The starting design is a helical minibinder of 92 residues, and the modelling cannot say reliably where it sits on its target, Endonuclease III from Fibrobacter. All structures and outcomes here are computed rather than measured, so read every effect on binding as a prediction.

Target sequence: MISVKRFAQSEAALFKATQDFVQSFAEVTDPIIFISGKAKSVQAKIAWTILGSTLFQGISYTDVMKLMGALYNAFPEEKLWTLPVPKEEDILAVADQILQGTSWSLREHLPGIFWSVGSFVRHHQKDGRDLPQWATERTAEEIWRDLGEVYFMGKGKPRPKAAATIYRLISPAPLGLGLTIQNSPKMPPIPLSMGVRRYLSILGPGKYEKFSELTPDEKNKMAQDVFHELSSKTPNVAAHGLQFFLESGTKEFICRDHYKVCSKCPLYEYCKYAIQK

Starting design and first baseline: DPLYPAENLYMLAKLSKDKKYRKFAKELKEILKELREDKKKGRSKRRDYRKLRKFAKRFLKFLKKQKATERNEHIKDIVKKVFELIDEEERR

This is the structural model for those sequences.
Amino acid sequence: MISVKRFAQSEAALFKATQDFVQSFAEVTDPIIFISGKAKSVQAKIAWTILGSTLFQGISYTDVMKLMGALYNAFPEEKLWTLPVPKEEDILAVADQILQGTSWSLREHLPGIFWSVGSFVRHHQKDGRDLPQWATERTAEEIWRDLGEVYFMGKGKPRPKAAATIYRLISPAPLGLGLTIQNSPKMPPIPLSMGVRRYLSILGPGKYEKFSELTPDEKNKMAQDVFHELSSKTPNVAAHGLQFFLESGTKEFICRDHYKVCSKCPLYEYCKYAIQK
Amino acid sequence: DPLYPAENLYMLAKLSKDKKYRKFAKELKEILKELREDKKKGRSKRRDYRKLRKFAKRFLKFLKKQKATERNEHIKDIVKKVFELIDEEERR
């Protein structure tokens, strides 16, 4: 079993540097929450958080903020879930205006994602309840399961976007929405995104050279233990940590097996795998 | 309530460039039109649910033959959810 308790002192320095780096975003609002937090009703804040979290794939921090802002201006508040739904071409026009000259893998799926969030809201506000009540009546695992209804939220067990969504819902303002949910003995696992995997594989000498030999469950437990210690109660800080490998450079990670720009990495001085260039 | 997941199913199927998906979407649109009307007027929805179930069976059979893309797998999941919600409504 792999856990944070097994860190050597050299790993502790890298880990502390990581904490300091992600903590430097302590006054930076999560890009999704920055936009969704401006909504007037709690239901709109939740719905727009779900949309933004689903869209936050293969897109920069800055671009997702611009896209969400433009979508909100075009279809404010309840327009996300009220009928009639916006036309496909109207939704795509907003994306094209913002992401001009940027190839984005979710572009063609954006209308379907938008509509599926609207459908999710309509489904869970039936019988006179609203989305805030939906959240307060459920455990993290139940919310995680329900979020599978959203197009591109993810398939199978890890559903990293759903996990990130839950942490955005429950984190204290301004880093999250500060919602209260039912107590849960288990929180969703930290998703094993490329950035998370890469970070975990560079922790400490020797032990993490065997990261590829771990089972999926062992990797998920290690990730949970590491991120719990990094940013245990603030999913926005964990999300910023994941962005560490997404936003430190170009559209590609700055730390990949075949491409490393270590001089741009905030952990350069503490990483034993750093390349001199 | 199966109406809202079925509406999402319609919209996702409509996005496809494949004519077979669009044909299914057109059929679903008509079923949903009748279901919305009956729901609004408080009329029996038994026939609507029967039509929707029959549609969902045919669509799922078609979907099982399709490539396992993110859209196709999500549409399958929605179809299965529609089945579950119809079953719940018929037990009431």
């Amino acid at each position: 079993m792999i856990s944070v308790k097994r860190f050597a002192q050299s790993e502790a320095a890298l880990f502390k540097a990581t904490q300091d780096f992600v903590q430097s975003f302590a006054e930076v609002t999560d890009p999704i929450i920055f936009i969704s937090g401006k909504a007037k009703s709690v239901q709109a804040k939740i719905a727009w958080t779900i949309l933004g979290s689903t869209l936050f794939q293969g897109i920069s921090y800055t671009d997702v903020m611009k896209l969400m802002g433009a979508l909100y201006n075009a279809f404010p508040e309840e327009k996300l879930w009220t009928l009639p739904v916006p036309k496909e071409e109207d939704i795509l026009a907003v994306a094209d205006q913002i992401l001009q000259g940027t190839s984005w893998s979710l572009r063609e799926h954006l209308p379907g994602i938008f509509w599926s969030v609207g459908s999710f809201v309509r489904h869970h506000q039936k019988d006179g309840r609203d989305l805030p009540q939906w959240a307060t009546e459920r455990t993290a695992e139940e919310i995680w399961r329900d979020l599978g209804e959203v197009y591109f939220m993810g398939k199978g067990k890890p559903r990293p976007k759903a996990a990130a969504t839950i942490y955005r819902l429950i984190s204290p303002a301004p880093l999250g929405l500060g919602l209260t949910i039912q107590n849960s003995p288990k929180m969703p696992p930290i998703p094993l995104s490329m950035g998370v995997r890469r970070y975990l594989s560079i922790l400490g000498p020797g032990k993490y050279e065997k990261f590829s030999e771990l089972t999926p469950d062992e990797k998920n437990k290690m990730a949970q233990d590491v991120f719990h210690e990094l940013s245990s109660k603030t999913p926005n800080v964990a999300a910023h940590g994941l962005q560490f490998f997404l936003e430190s450079g170009t559209k590609e990670f700055i730390c990949r097996d075949h491409y490393k720009v270590c001089s741009k990495c905030p952990l350069y001085e503490y990483c034993k795998y750093a390349i001199q260039k | 309530d199966p109406l809202y997941p079925a509406e999402n199913l319609y919209m996702l199927a409509k996005l496809s460039k494949d004519k077979k998906y669009r044909k299914f979407a057109k059929e679903l649109k008509e079923i949903l039109k009748e279901l919305r009307e009956d729901k609004k007027k408080g009329r029996s929805k038994r026939r609507d649910y029967r039509k929707l179930r029959k549609f969902a069976k045919r669509f799922l059979k078609f979907l099982k033959k399709q490539k396992a893309t993110e859209r196709n797998e999500h549409i399958k999941d929605i179809v299965k959810k529609v089945f579950e919600l119809i079953d719940e409504e018929e037990r009431r």

E70W, in binder helix 4, is a predicted loss. A bulky aromatic ring replaces an acidic side chain, but neither version has a dependable placement on the target, so contacts cannot explain the result. The start remains the baseline.

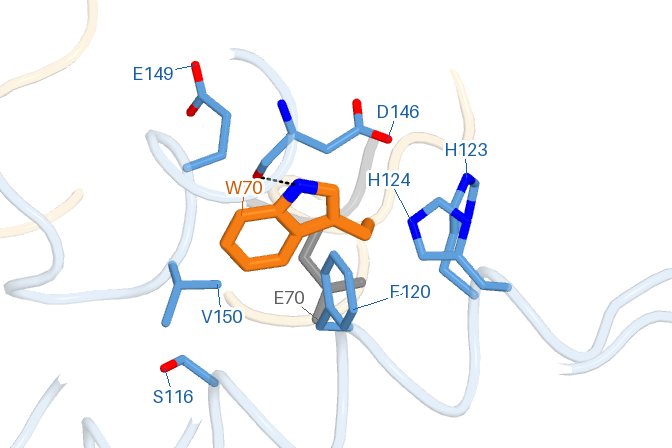
E70W with the old binder laid onto the new pose, showing the old side chain in gray, the new in orange and target residues, including F120, H123 and E149, in blue. Only one of the repeated predictions is pictured each time, with dashes for its possible hydrogen bonds; the text goes by what most predictions agree on, which may be fewer bonds.

E70D is predicted to diminish binding as well. Aspartate keeps the negative charge and shortens the side chain by one carbon. The binder's position stays uncertain, leaving the cause unknown, and E70 is kept.

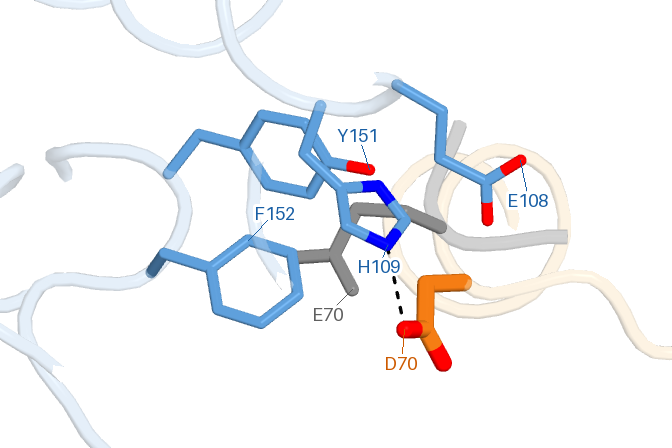
E70D with the old binder overlaid on the new pose, near target E108, H109, Y151 and F152.

V79I, also in helix 4, brings a large predicted gain. The binder now has a defined pose, with its E7 against target R122 and its E70 against target F152. I79 itself makes no consistent contact with the target, so its extra methyl group may act by improving packing within the binder. This design becomes the baseline.

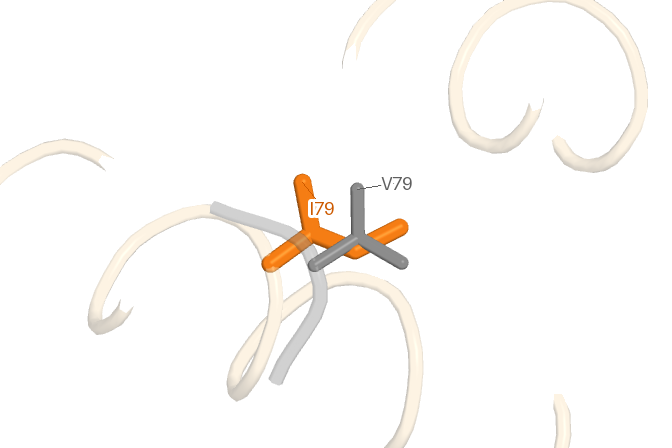
V79I, with no target residue near enough to draw.

E7H, in helix 1, is expected to give a much weaker binder. E7 forms a salt bridge with target R122, which a mostly neutral histidine cannot reproduce, and the mutant no longer settles into a clear pose. That charge pair probably helps anchor the helix. The baseline keeps E7.

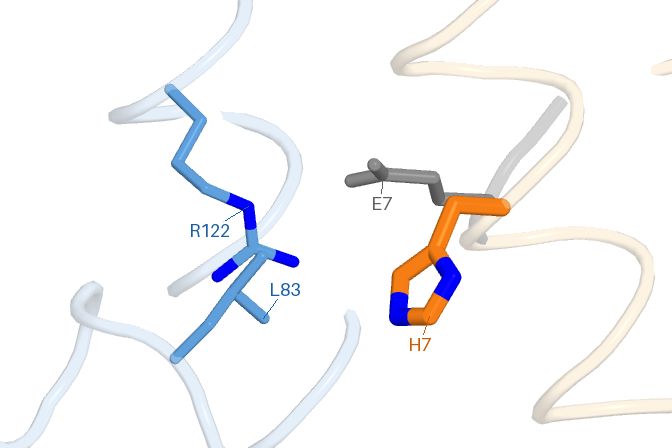
E7H beside target L83 and R122.

E70K is predicted to be very harmful. The baseline's glutamate rests against target F152, whereas with lysine the whole binder's placement becomes uncertain. The mutation changes both charge and length, and the contacts do not reveal which matters. It is dropped.

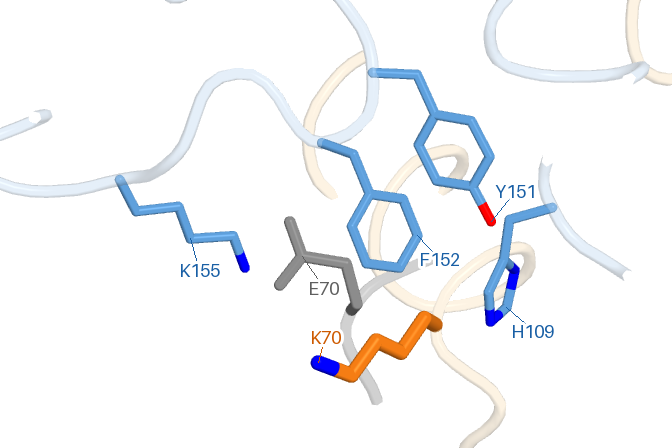
E70K among target H109, Y151, F152 and K155.

N8Q and L9I, made together in helix 1, are predicted to boost binding. N8 lies against target S116 and S119, while the longer Q8 forms a hydrogen bond to S116. Position 9 has no lasting target contact with either side chain, and binder L15 gains packing against target P111. The amide's added reach is a plausible cause, although neither mutation is tested alone. Both enter the baseline.

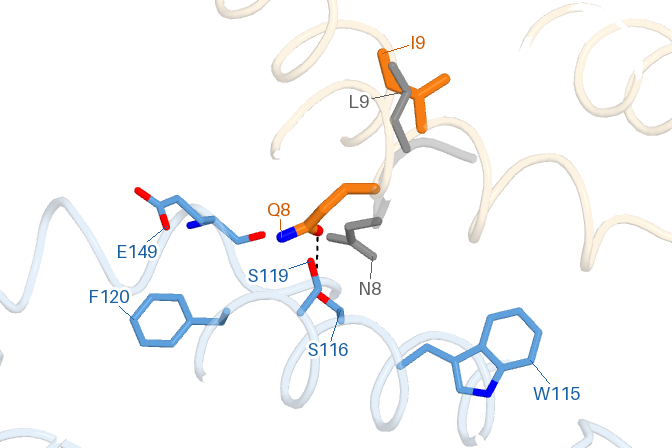
N8Q and L9I, with target residues including W115, S116 and S119.

I78N, in helix 4, is a predicted gain. Neither the hydrophobic isoleucine nor the polar asparagine engages the target consistently, and binder R71 loses its packing against target Y151. The contacts do not account for the improvement. I78N is carried forward with V79I, N8Q and L9I.

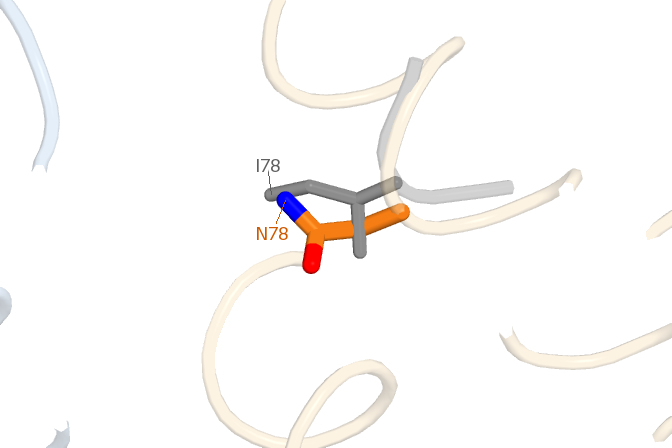
I78N, with no target residue within drawing range.

Y4F with H74F leaves predicted binding about unchanged. In helix 1, F4 still lies against target S119, F120, H123 and E149 but lacks tyrosine's hydrogen bond to E149. In helix 4, F74 gives up histidine's hydrogen bonds to target K155 and the E149 backbone, and presses against E149, V150 and Y151. Binder Q8 picks up a hydrogen bond to that backbone. Preserved ring packing and this new bond may offset the losses. The baseline stands.

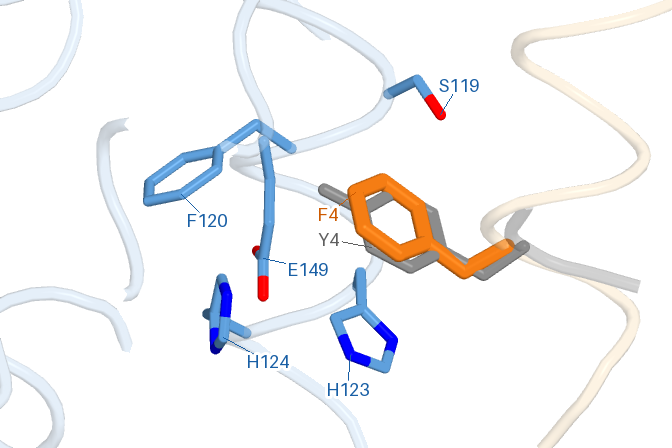
Y4F among target S119, F120, H123, H124 and E149.

L12F and K14A, both in helix 1, produce a large predicted loss. F12 keeps leucine's contact with target Y151 and also reaches G112, while A14 loses lysine's packing against target W115. The larger ring may crowd the target helix at G112, or the shortened side chain at 14 may be costly, but this design cannot separate the two. Neither is kept.

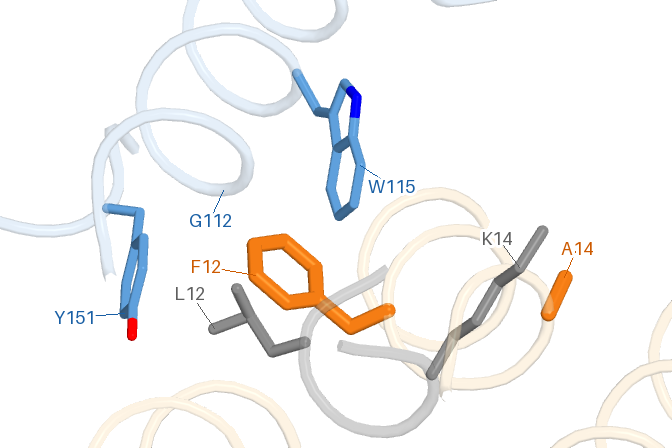
L12F and K14A with target G112, W115 and Y151.

E70R with R71M, in helix 4, is predicted to be harmless, with no clear benefit. E70 lies against target Y151 and F152, and R70 retains only F152. R71 grazes target H109 and Y151, and M71 only grazes Y151. A negative charge at 70 therefore seems dispensable, at least alongside M71. The baseline does not change.

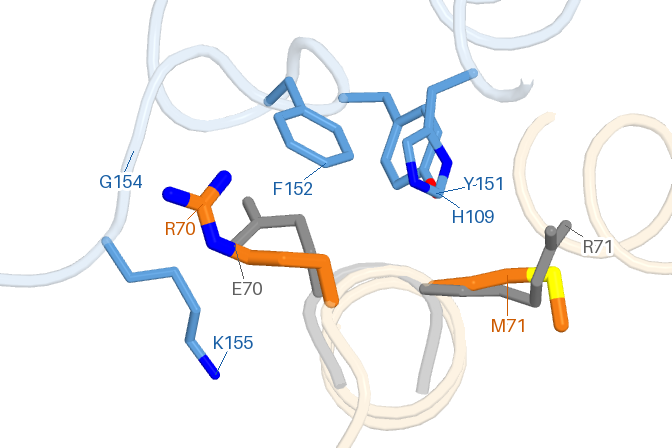
E70R and R71M near target residues including H109, Y151 and F152.

L15N in helix 1 and R71L in helix 4 are predicted to diminish binding sharply. L15 fits against target E88, P111 and W115, but polar N15 keeps only W115, and binder M11 loses contact with target S119. L71 sits more firmly on target Y151 than arginine does. Weakened nonpolar packing along helix 1 is the likelier cause, though it is not isolated. Both mutations are set aside.

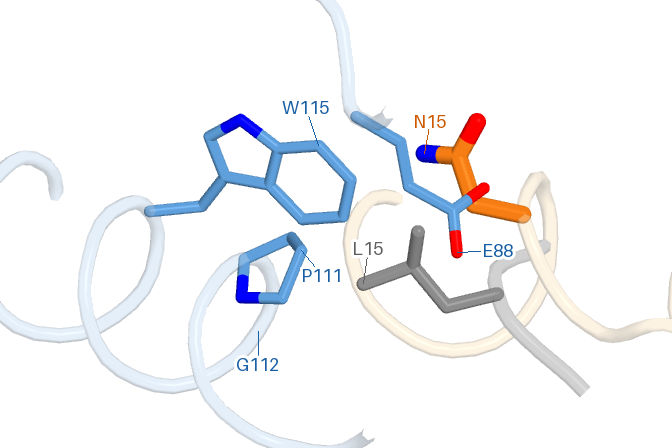
L15N beside target E88, P111, G112 and W115.

With E70F and D77A, both in helix 4, the design is expected to be a far weaker binder. F70 contacts target F152 but no longer Y151. A77 cannot form aspartate's salt bridge with target K155 and only brushes that residue. Either change, or their combination, could be responsible, and the baseline keeps E70 and D77.

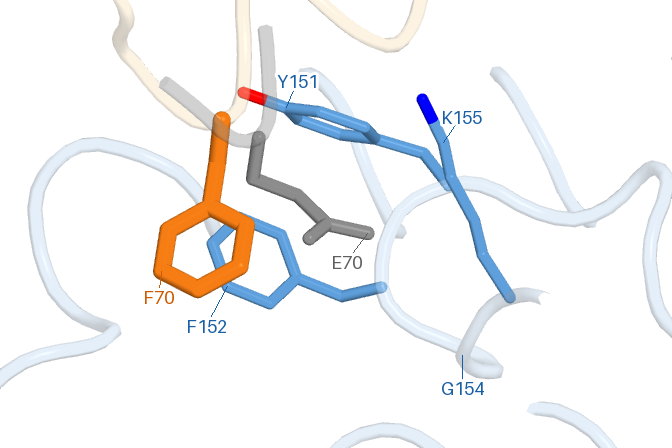
E70F with target Y151, F152, G154 and K155.

D77Q is predicted to be roughly neutral. The salt bridge with target K155 gives way to a hydrogen bond with the backbone of target G148. One polar contact apparently substitutes for another, which suggests that the charge at 77 is not essential. D77 stays in the baseline.

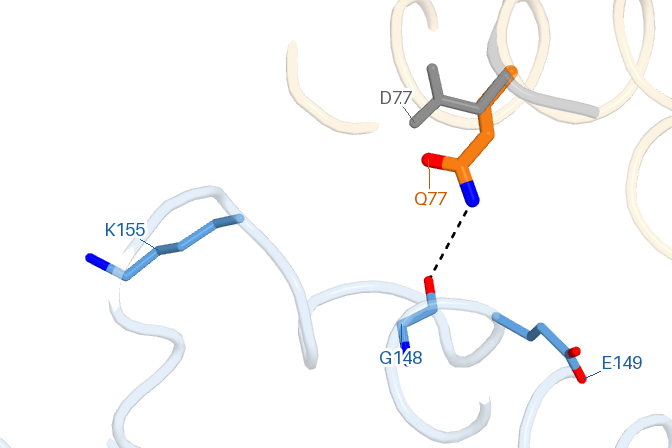
D77Q near target G148, E149 and K155.

K14M makes little predicted difference. Lysine lies against target W115, while methionine has no persistent partner on the target. That contact thus looks expendable, which points toward L12F in the earlier L12F and K14A loss, although alanine need not behave like methionine. K14 is retained.

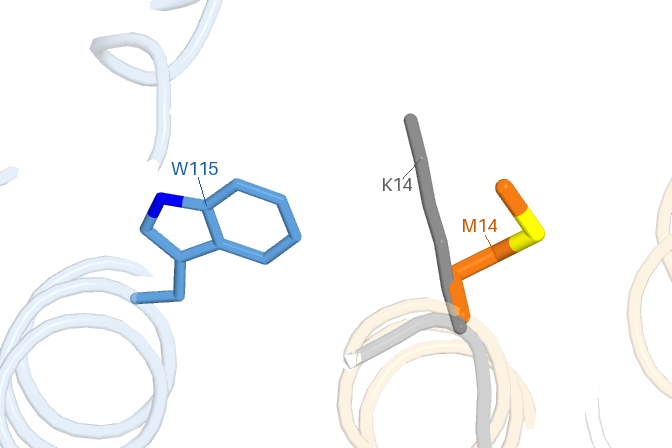
K14M beside target W115.

The best design overall carries N8Q, L9I, I78N and V79I. It has a confidently modelled interface and is expected to be a much stronger binder than the start.

Final sequence: DPLYPAEQIYMLAKLSKDKKYRKFAKELKEILKELREDKKKGRSKRRDYRKLRKFAKRFLKFLKKQKATERNEHIKDNIKKVFELIDEEERR

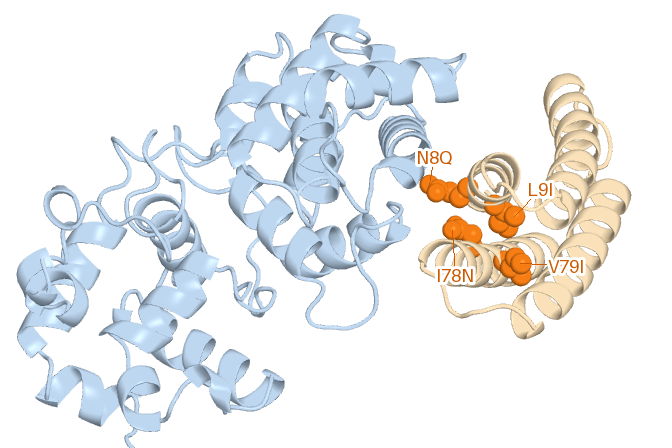
The whole final complex, with the target in pale blue, the binder in pale orange and the side chains that differ from the start as orange spheres.

The predictions favor a binder that lays helix 1 along the target's helical surface from P111 to H123 and sets helix 4 against the stretch from E149 to K155. On helix 1, they favor an aromatic ring at 4 for target F120 and H123, glutamate at 7 for R122, and glutamine at 8, tested together with I9, for S116. Nonpolar binder residues M11, L12 and L15 cover target P111, W115 and Y151. Just before this helix, binder D1 forms a salt bridge with target K126, which also lies near the like-charged binder K39; neither binder position is varied.

On helix 4, the favored arrangement has E70 against target Y151 and F152, a ring at 74 against V150 and Y151, and a polar side chain at 77 that reaches K155 or the G148 backbone. Binder N78 and I79 are worth keeping, since each is predicted to help without steadily touching the target.

The predictions argue against histidine at 7 and against tryptophan, aspartate or lysine at 70, although arginine is tolerated there with M71. They also disfavor L12F with K14A, L15N with R71L, and E70F with D77A, each judged only as a pair.